# Fitting a nanobody to a helical surface

Alanine and valine give a binder little to hold. On the helix-turn-helix protein from Dyella sp. AtDHG13, these small residues share a mostly helical surface with leucines and a tyrosine, bordered by glutamates and a lysine. The chemical problem is to cover that shallow, greasy patch without stranding the nearby charges away from water.

The target sequence: MQVCIDSQSMDQLNELQVAVKALREAGWTELQIANEVGCNQSTINRVKAGKHAVSYNTGVAILQLVGTPPPTARAEAS

The starting nanobody (VHH): QVQLQESGGGLVQAGGSLRLSCAAAGRTDGIYITGWFRQAPGKEREFVGTMFGFSGRTYYADSVKGRFIISRDNAKNTVYLQMNSLKPEDTAVYYCAAIALNEQGGVVPYYWGQGTQVTVSS

The two are predicted to dock like this:
Amino acid sequence: MQVCIDSQSMDQLNELQVAVKALREAGWTELQIANEVGCNQSTINRVKAGKHAVSYNTGVAILQLVGTPPPTARAEAS
Amino acid sequence: QVQLQESGGGLVQAGGSLRLSCAAAGRTDGIYITGWFRQAPGKEREFVGTMFGFSGRTYYADSVKGRFIISRDNAKNTVYLQMNSLKPEDTAVYYCAAIALNEQGGVVPYYWGQGTQVTVSS
Repeated sequence: MQVCIDSQSMDQLNELQVAVKALREAGWTELQIANEVGCNQSTINRVKAGKHAVSYNTGVAILQLVGTPPPTARAEAS
Repeated sequence: QVQLQESGGGLVQAGGSLRLSCAAAGRTDGIYITGWFRQAPGKEREFVGTMFGFSGRTYYADSVKGRFIISRDNAKNTVYLQMNSLKPEDTAVYYCAAIALNEQGGVVPYYWGQGTQVTVSS
């Protein structure tokens, strides 16, 4: 169990940044990501900027959105 | 562009092991994240795990953590999913997906493979 926790705070900044950017390119807003993950939009913004580490479980929640289309019935942008 | 092809699926008894491959073709040196997902009939797609292409760092869903291992062979442009201690609930079509960077460093959203069936009998 120890390995994943040790790695989150240092390497996670760049790697989850790319995942959030991929969701943005697929049409997700930061607010939509935050709502699905269960965190503040400002947390997603800071992760996208590479400035904020999140827990392993929050990282998994972000990654599990990869390949899922955004909620088109509730999309704020179009 | 990147094309992904999964292989290695099949029928296996519970407790057994199977290794899936996700071979990338086309322009592959920009692949940044490779992920594995699965979908059982009538269910939503489920995250299995990812590997970051440069660091090699991996993340796994709780349901497979400790049983599944993602690895890669850069010479073959292939990412593997080693599945151990398989259970009937692991039965699904397994997909690989990739996130790549373009020449400008921008993120190109998801390339998907066609899927490979894994069936775990009890």

Residues are numbered sequentially along each chain, without an antibody numbering scheme. Every structure and binding effect described here is a computational prediction, with nothing measured. Each step mutates the parent sequence, meaning the best design so far. At the outset, the nanobody has no reliable placement on the target.

## Step 1: Positions 32, 106 and 109

With Tyr32→Glu in CDR1, plus Gly106→Asp and Pro109→Lys in CDR3, predicted binding drops. The mutations add three charges and replace two residues that shape the loop backbone. Neither sequence docks convincingly, so contacts cannot explain the loss.

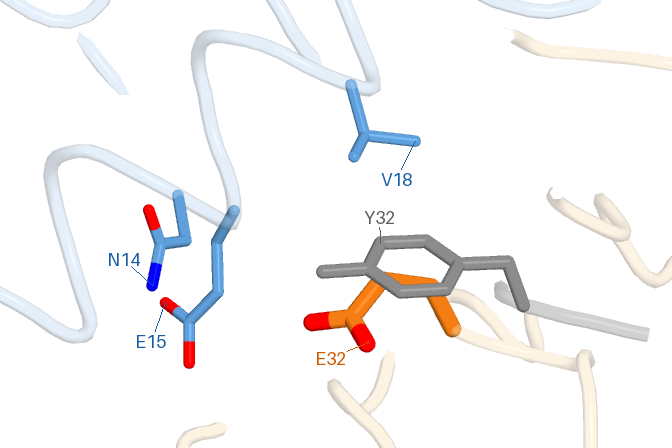
Tyr32→Glu near target Asn14, Glu15 and Val18, with the old side chain gray, the new one orange and target residues blue. In every panel, a dashed line is a polar contact in that particular model; the discussion ignores those that don't recur across predictions.

## Step 2: Positions 52, 55 and 59

Phe52→Tyr, Ser55→Val and Tyr59→Thr, all in CDR2, are a loss for predicted binding. One ring gains a hydroxyl, a serine turns nonpolar and another ring disappears. Again there is no dependable interface to interpret, and the starting sequence stays.

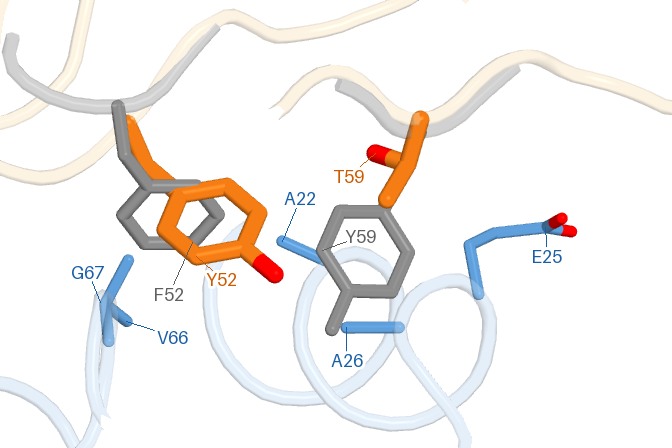
Phe52→Tyr and Tyr59→Thr near target Ala22, Glu25 and Val66, with the old binder laid onto the new pose.

## Step 3: Positions 32, 104 and 107

The variant combining Tyr32→Glu with CDR3's Gln104→Glu and Val107→Thr is predicted to enhance affinity. A defined complex appears: Glu32 rests against target Val18, Thr107 meets target Glu25, and Glu104 has no lasting partner.

Threonine has valine's shape but carries a hydroxyl, which may suit a charged neighbor. Glu32 also featured in step 1, so it does not guarantee a gain. All three carry forward.

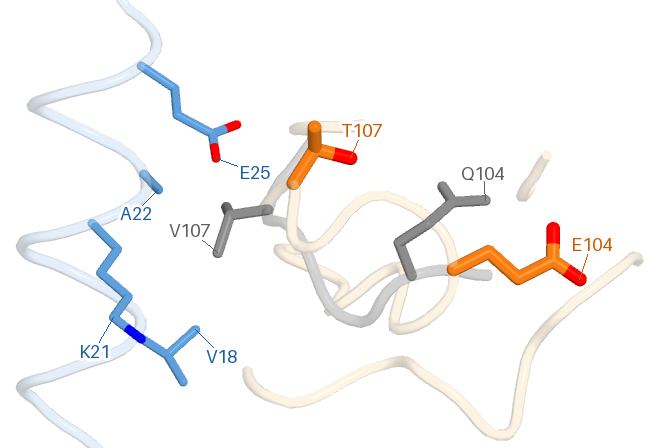
Val107→Thr and Gln104→Glu with target Val18, Lys21, Ala22 and Glu25.

## Step 4: Positions 54, 57 and 59

Against Phe54→Tyr, Arg57→Lys and Tyr59→Leu in CDR2, the parent sequence is by far the better predicted binder. In the parent, Phe54 touches target Asp11, while Arg57 contacts target Gln12 and forms a salt bridge with Glu15. Tyr59 hydrogen-bonds to target Gln12 and covers Tyr56, Gly59, Val60 and Leu63.

The variant loses its defined placement. Lysine keeps the charge, but leucine offers neither a flat ring nor a hydroxyl, which may matter.

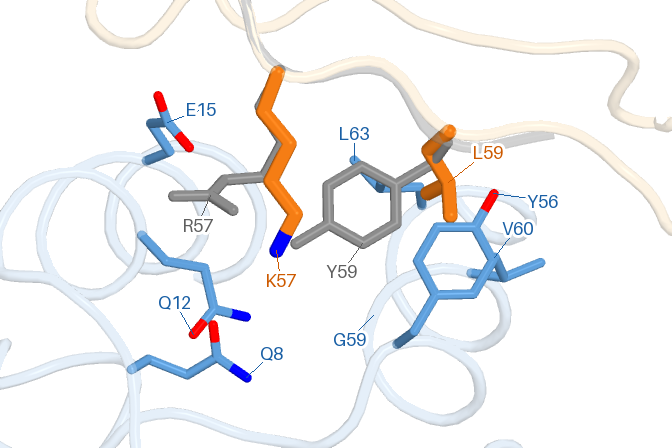
Tyr59→Leu and Arg57→Lys near target Gln12, Glu15, Tyr56 and Leu63, with the variant laid onto the earlier pose.

## Step 5: Positions 99 and 110

Within CDR3, Ile99→Leu and Tyr110→Gln sharply decrease predicted affinity. Both original residues lean on target Ala22 and Val66, and Tyr110 also reaches target Gly67. The variant no longer docks reliably. Reshaping two neighbors over one patch may be disruptive, but this pair cannot show whether either mutation is harmful alone.

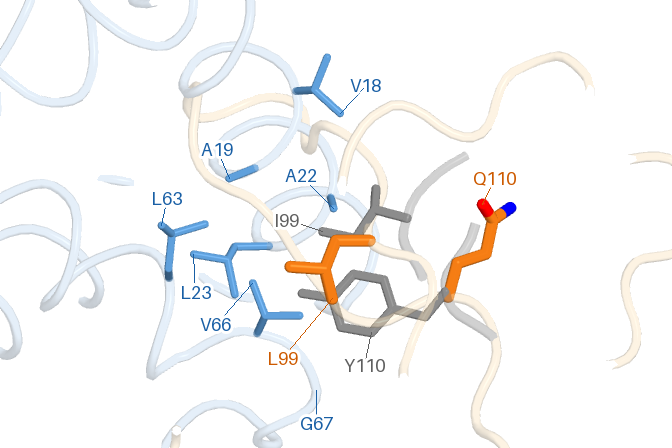
Tyr110→Gln and Ile99→Leu near target Ala22, Val66 and Gly67, with the variant laid onto the earlier pose.

## Step 6: Positions 52, 57 and 59

With Phe52→Lys, Arg57→Phe and Tyr59→Trp, modelled binding falls steeply. No trustworthy complex remains. A charge replaces the ring that lay against target Glu15 and Leu63, position 57 can no longer form its salt bridge, and a larger ring must fit Tyr59's space. Any of these could be responsible.

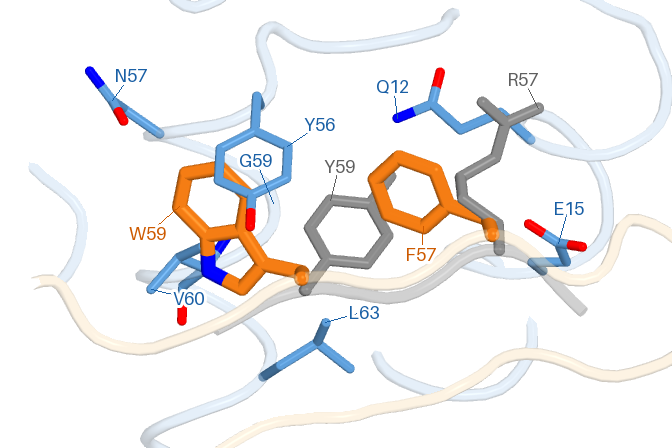
Tyr59→Trp and Arg57→Phe near target Glu15, Tyr56 and Val60, with the variant laid onto the earlier pose.

## Step 7: Positions 109 and 110

Pro109→Lys with Tyr110→Gln is a gain for predicted binding. Pro109 only grazed target Glu25, and Lys109 has no stable contact. Gln110 brushes target Ala22, Ala26, Val66 and Gly67, a lighter touch than tyrosine's. Elsewhere, binder Ile99 picks up target Val18, while binder Val108 lets go of target Glu25.

These contacts do not clearly explain the gain, though removing proline may let CDR3 settle differently. Both mutations failed in earlier combinations, and both now join the parent sequence.

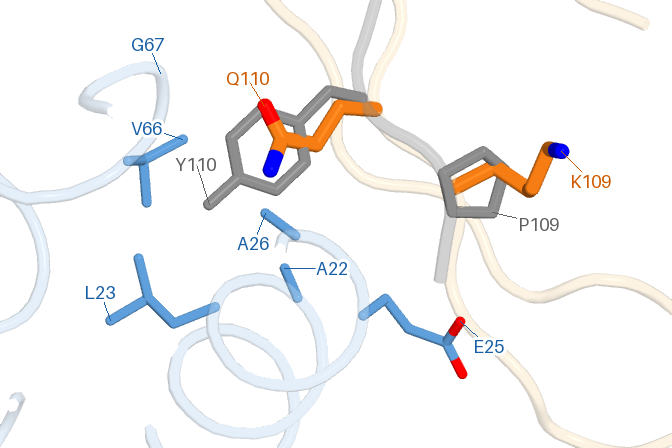
Tyr110→Gln and Pro109→Lys with target Ala22, Glu25, Val66 and Gly67.

## Step 8: Positions 54, 99 and 110

The variant with Phe54→Asp, Ile99→Phe and Gln110→Gly is predicted to lower affinity greatly. Its placement becomes uncertain. Aspartate would bring a like charge toward target Asp11, and phenylalanine may crowd the space where Ile99 meets target Val18, Ala22 and Val66. Glycine removes Gln110's lightly touching side chain altogether.

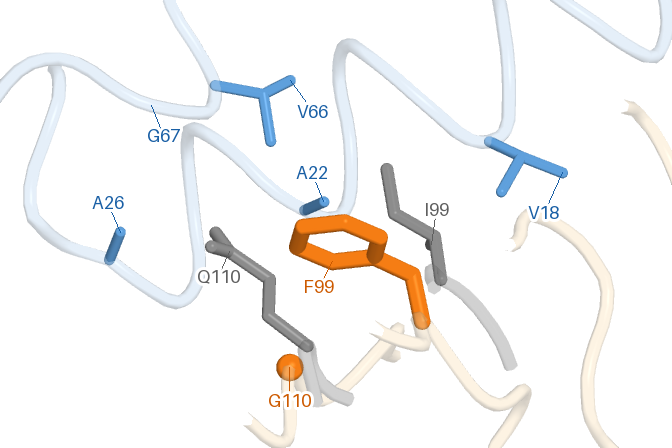
Ile99→Phe and Gln110→Gly near target Val18, Ala22 and Val66.

## Step 9: Positions 50 and 59

Given Thr50→Leu and Tyr59→Phe in CDR2, the nanobody is predicted to fall far behind its parent. Thr50 had skimmed target Leu63, and Tyr59 had covered target Tyr56 through Leu63. Both replacements are greasier, yet the defined complex is lost. Leucine may be too bulky, or the tyrosine hydroxyl may matter.

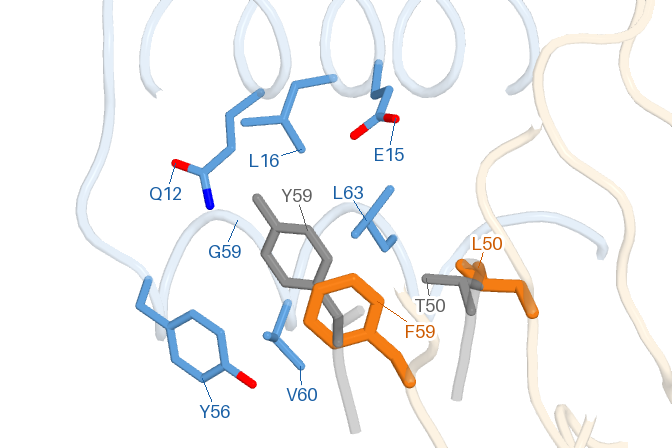
Tyr59→Phe and Thr50→Leu near target Tyr56, Val60 and Leu63.

## Step 10: Positions 33 and 52

Ile33→Lys in CDR1 and Phe52→Leu together cut predicted affinity heavily. The variant finds no convincing fit. Ile33 sat on target Val18 and Ala19, which offer lysine no charge partner. Leucine stays hydrophobic but may not reproduce Phe52's broad contact with target Glu15 and Leu63.

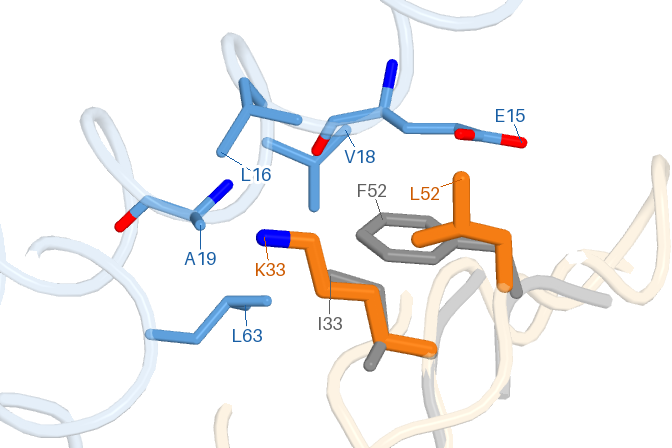
Ile33→Lys and Phe52→Leu near target Glu15, Val18, Ala19 and Leu63, with the variant laid onto the earlier pose.

## Step 11: Positions 52 and 58

With Phe52→Trp and Thr58→Val, computed binding drops a long way. Docking is again unreliable. Thr58 made only glancing contact with target Tyr56, so the larger ring at position 52 is a plausible suspect, although the effects are not separated.

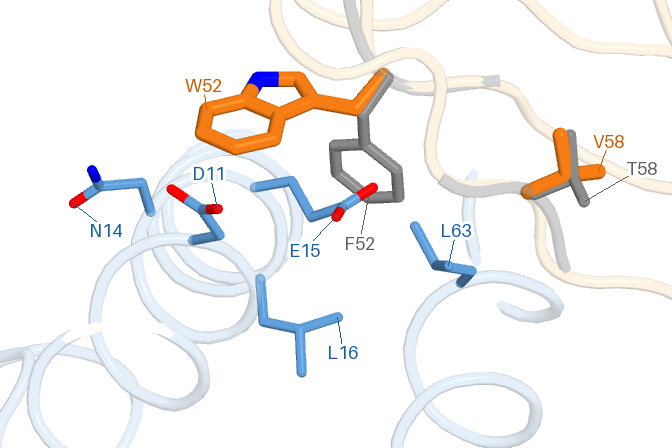
Phe52→Trp and Thr58→Val near target Glu15, Leu16 and Leu63.

## Step 12: Positions 50, 59 and 108

Thr50→Leu, Tyr59→Leu and CDR3's Val108→Glu are a large loss for predicted binding. The first two revisit positions facing target Leu63, while the third puts a charge where valine nestled against target Lys21 and Ala22. Pairing glutamate with that lysine looks attractive on paper, but no settled complex emerges to support it.

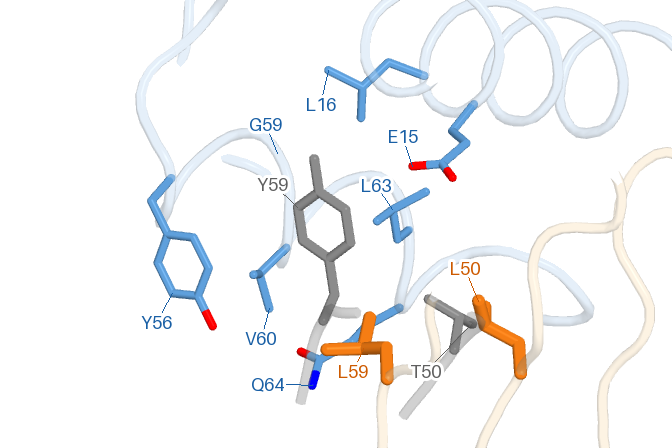
Tyr59→Leu and Thr50→Leu near target Tyr56, Val60 and Leu63.

## Step 13: Positions 54, 57 and 107

The variant carrying Phe54→Met, Arg57→Gly and Thr107→Met is predicted to be strongly affinity-lowering. It has no dependable placement. The mutations alter the contacts with target Asp11 and Glu25 and remove an arginine that now only brushes target Gln12, Glu15 and Tyr56. Added flexibility from glycine, or lost polarity near these acids, could contribute.

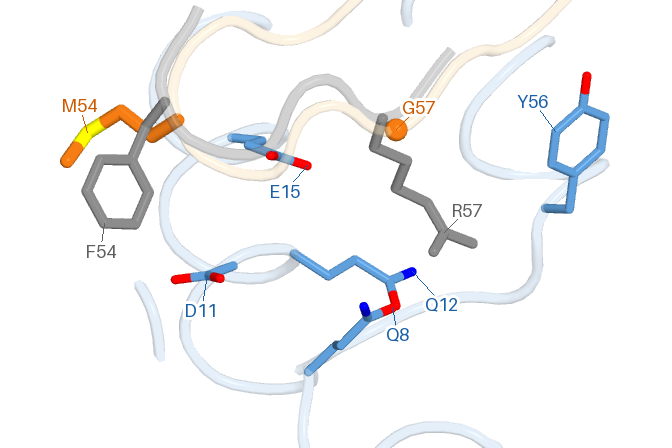
Arg57→Gly and Phe54→Met near target Asp11, Gln12 and Glu15, with the variant laid onto the earlier pose.

## Step 14: Positions 50 and 52

Set beside Thr50→Leu and Phe52→Asp, the parent sequence is much the stronger predicted binder. The variant fails to dock convincingly. Aspartate seems doubly unsuited, bringing negative charge toward target Glu15 and removing the ring from target Leu63. Leu50 has appeared in other failures, however, and may share the blame.

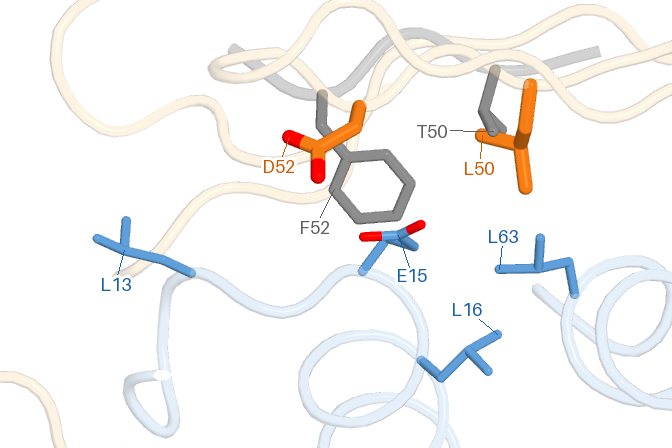
Phe52→Asp and Thr50→Leu near target Glu15, Leu16 and Leu63.

## Step 15: Positions 54, 99 and 106

Phe54→Ser, Ile99→Leu and Gly106→Asp together increase predicted affinity. Ser54 gives up the contact with target Asp11, and position 106 has no steady partner before or after. Leu99 keeps target Ala22 and Val66 while trading Val18 for Ala19, and binder Val108 takes up target Val18.

The two aliphatic residues may share this helix more effectively. Leu99 is evidently acceptable here despite step 5, and the ring at position 54 is dispensable. All three mutations are kept.

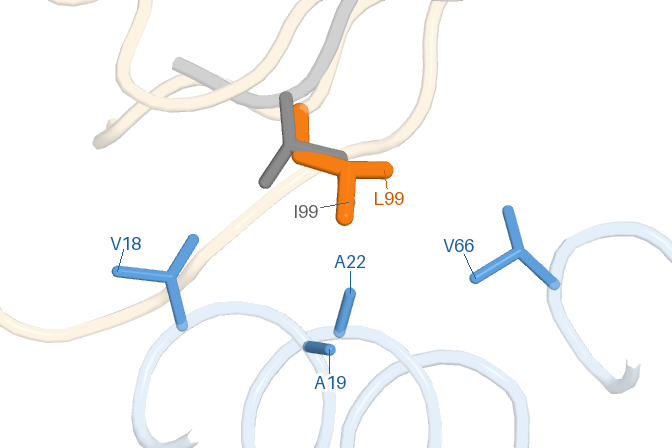
Ile99→Leu with target Val18, Ala19, Ala22 and Val66.

## Step 16: Positions 33 and 53

With Ile33→Ala and CDR2's Gly53→Leu, modelled binding rises. Ala33 gives up isoleucine's contact with target Val18, and Leu53, like the glycine before it, makes no lasting contact. Binder Thr50 now sits firmly against target Leu63, while Tyr59 loses a hydrogen bond to target Gln12 and Leu99 leaves target Val66.

The contacts offer no clear explanation, though the loops may be seated differently. This variant becomes the parent sequence.

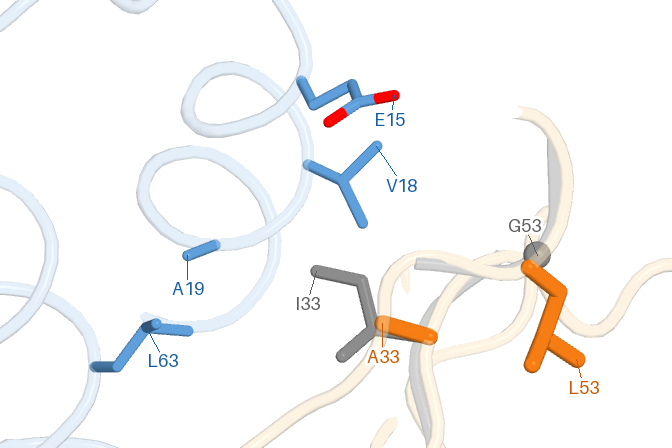
Ile33→Ala and Gly53→Leu near target Glu15, Val18, Ala19 and Leu63.

## Step 17: Positions 32, 55 and 57

Glu32→Asp, Ser55→Ile and Arg57→Tyr are a major loss for predicted binding. The defined complex disappears. Aspartate has less reach toward target Val18, and isoleucine cannot make Ser55's hydrogen bond to target Glu15. Tyrosine also removes a positive charge that lightly touched the same glutamate, so that acid may be left poorly partnered.

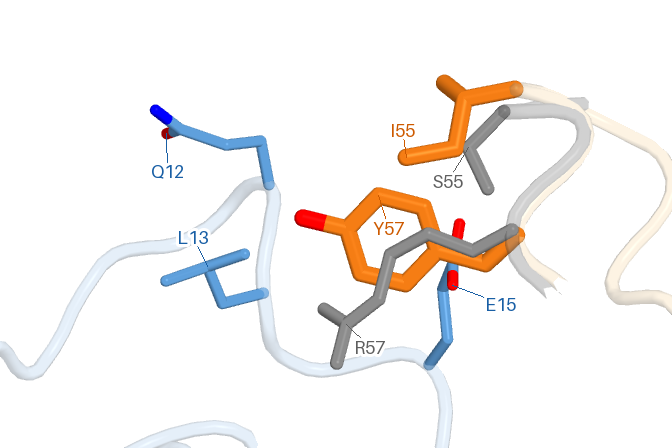
Arg57→Tyr and Ser55→Ile near target Gln12, Leu13 and Glu15, with the variant laid onto the earlier pose.

## The resulting design

The best design comes from step 16, with a confidently modelled interface and far better predicted binding than the start. It carries Tyr32→Glu, Ile33→Ala, Gly53→Leu, Phe54→Ser, Ile99→Leu, Gln104→Glu, Gly106→Asp, Val107→Thr, Pro109→Lys and Tyr110→Gln.

Its sequence: QVQLQESGGGLVQAGGSLRLSCAAAGRTDGIEATGWFRQAPGKEREFVGTMFLSSGRTYYADSVKGRFIISRDNAKNTVYLQMNSLKPEDTAVYYCAALALNEEGDTVKQYWGQGTQVTVSS

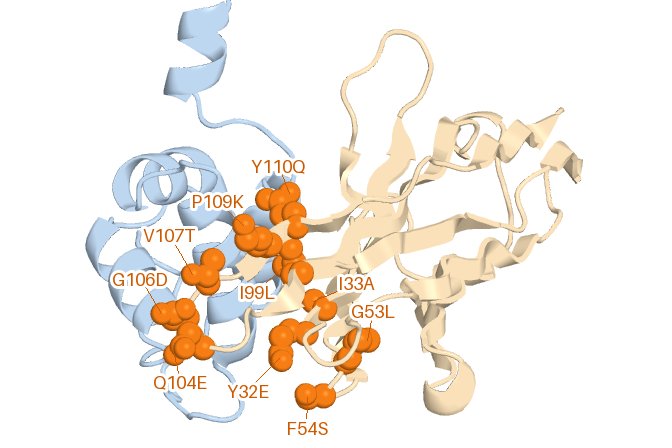
The whole final complex, with the target pale blue, the binder pale orange and side chains that differ from the start as orange spheres.

## What this target wants from a binder

The predictions favor an aromatic core in CDR2: Phe52 against target Glu15, Leu16 and Leu63, and Tyr59 across target Leu16, Tyr56, Gly59, Val60 and Leu63. Small, polar Thr50 adjoins target Leu63, while Ser55 hydrogen-bonds to target Glu15 with Arg57 nearby. Every variant altering these five positions fared worse, although always with several mutations at once.

Over target Val18, Ala19 and Ala22, the models favor medium aliphatic side chains, supplied by Leu99 and Val108. Polar residues suit the margins: Glu32 beside target Val18, Thr107 beside target Glu25, and Gln110 touching target Val66 and hydrogen-bonding to the Gly67 backbone.

The framework contributes too. Phe47 covers target Val60, Leu63 and Gln64, while Phe37 and Trp112 meet target Val66. Arg45 hydrogen-bonds to the target's Gly67 backbone, and Lys65 and the backbone of Tyr60 engage target Tyr56.

The predictions argue against resizing the two CDR2 rings, adding bulk at position 50, placing charges on the hydrophobic patch or stripping target Glu15 of polar partners. They favor preserving that core and varying the surrounding loops, where a mutation that fails in one combination can be part of a gain in another.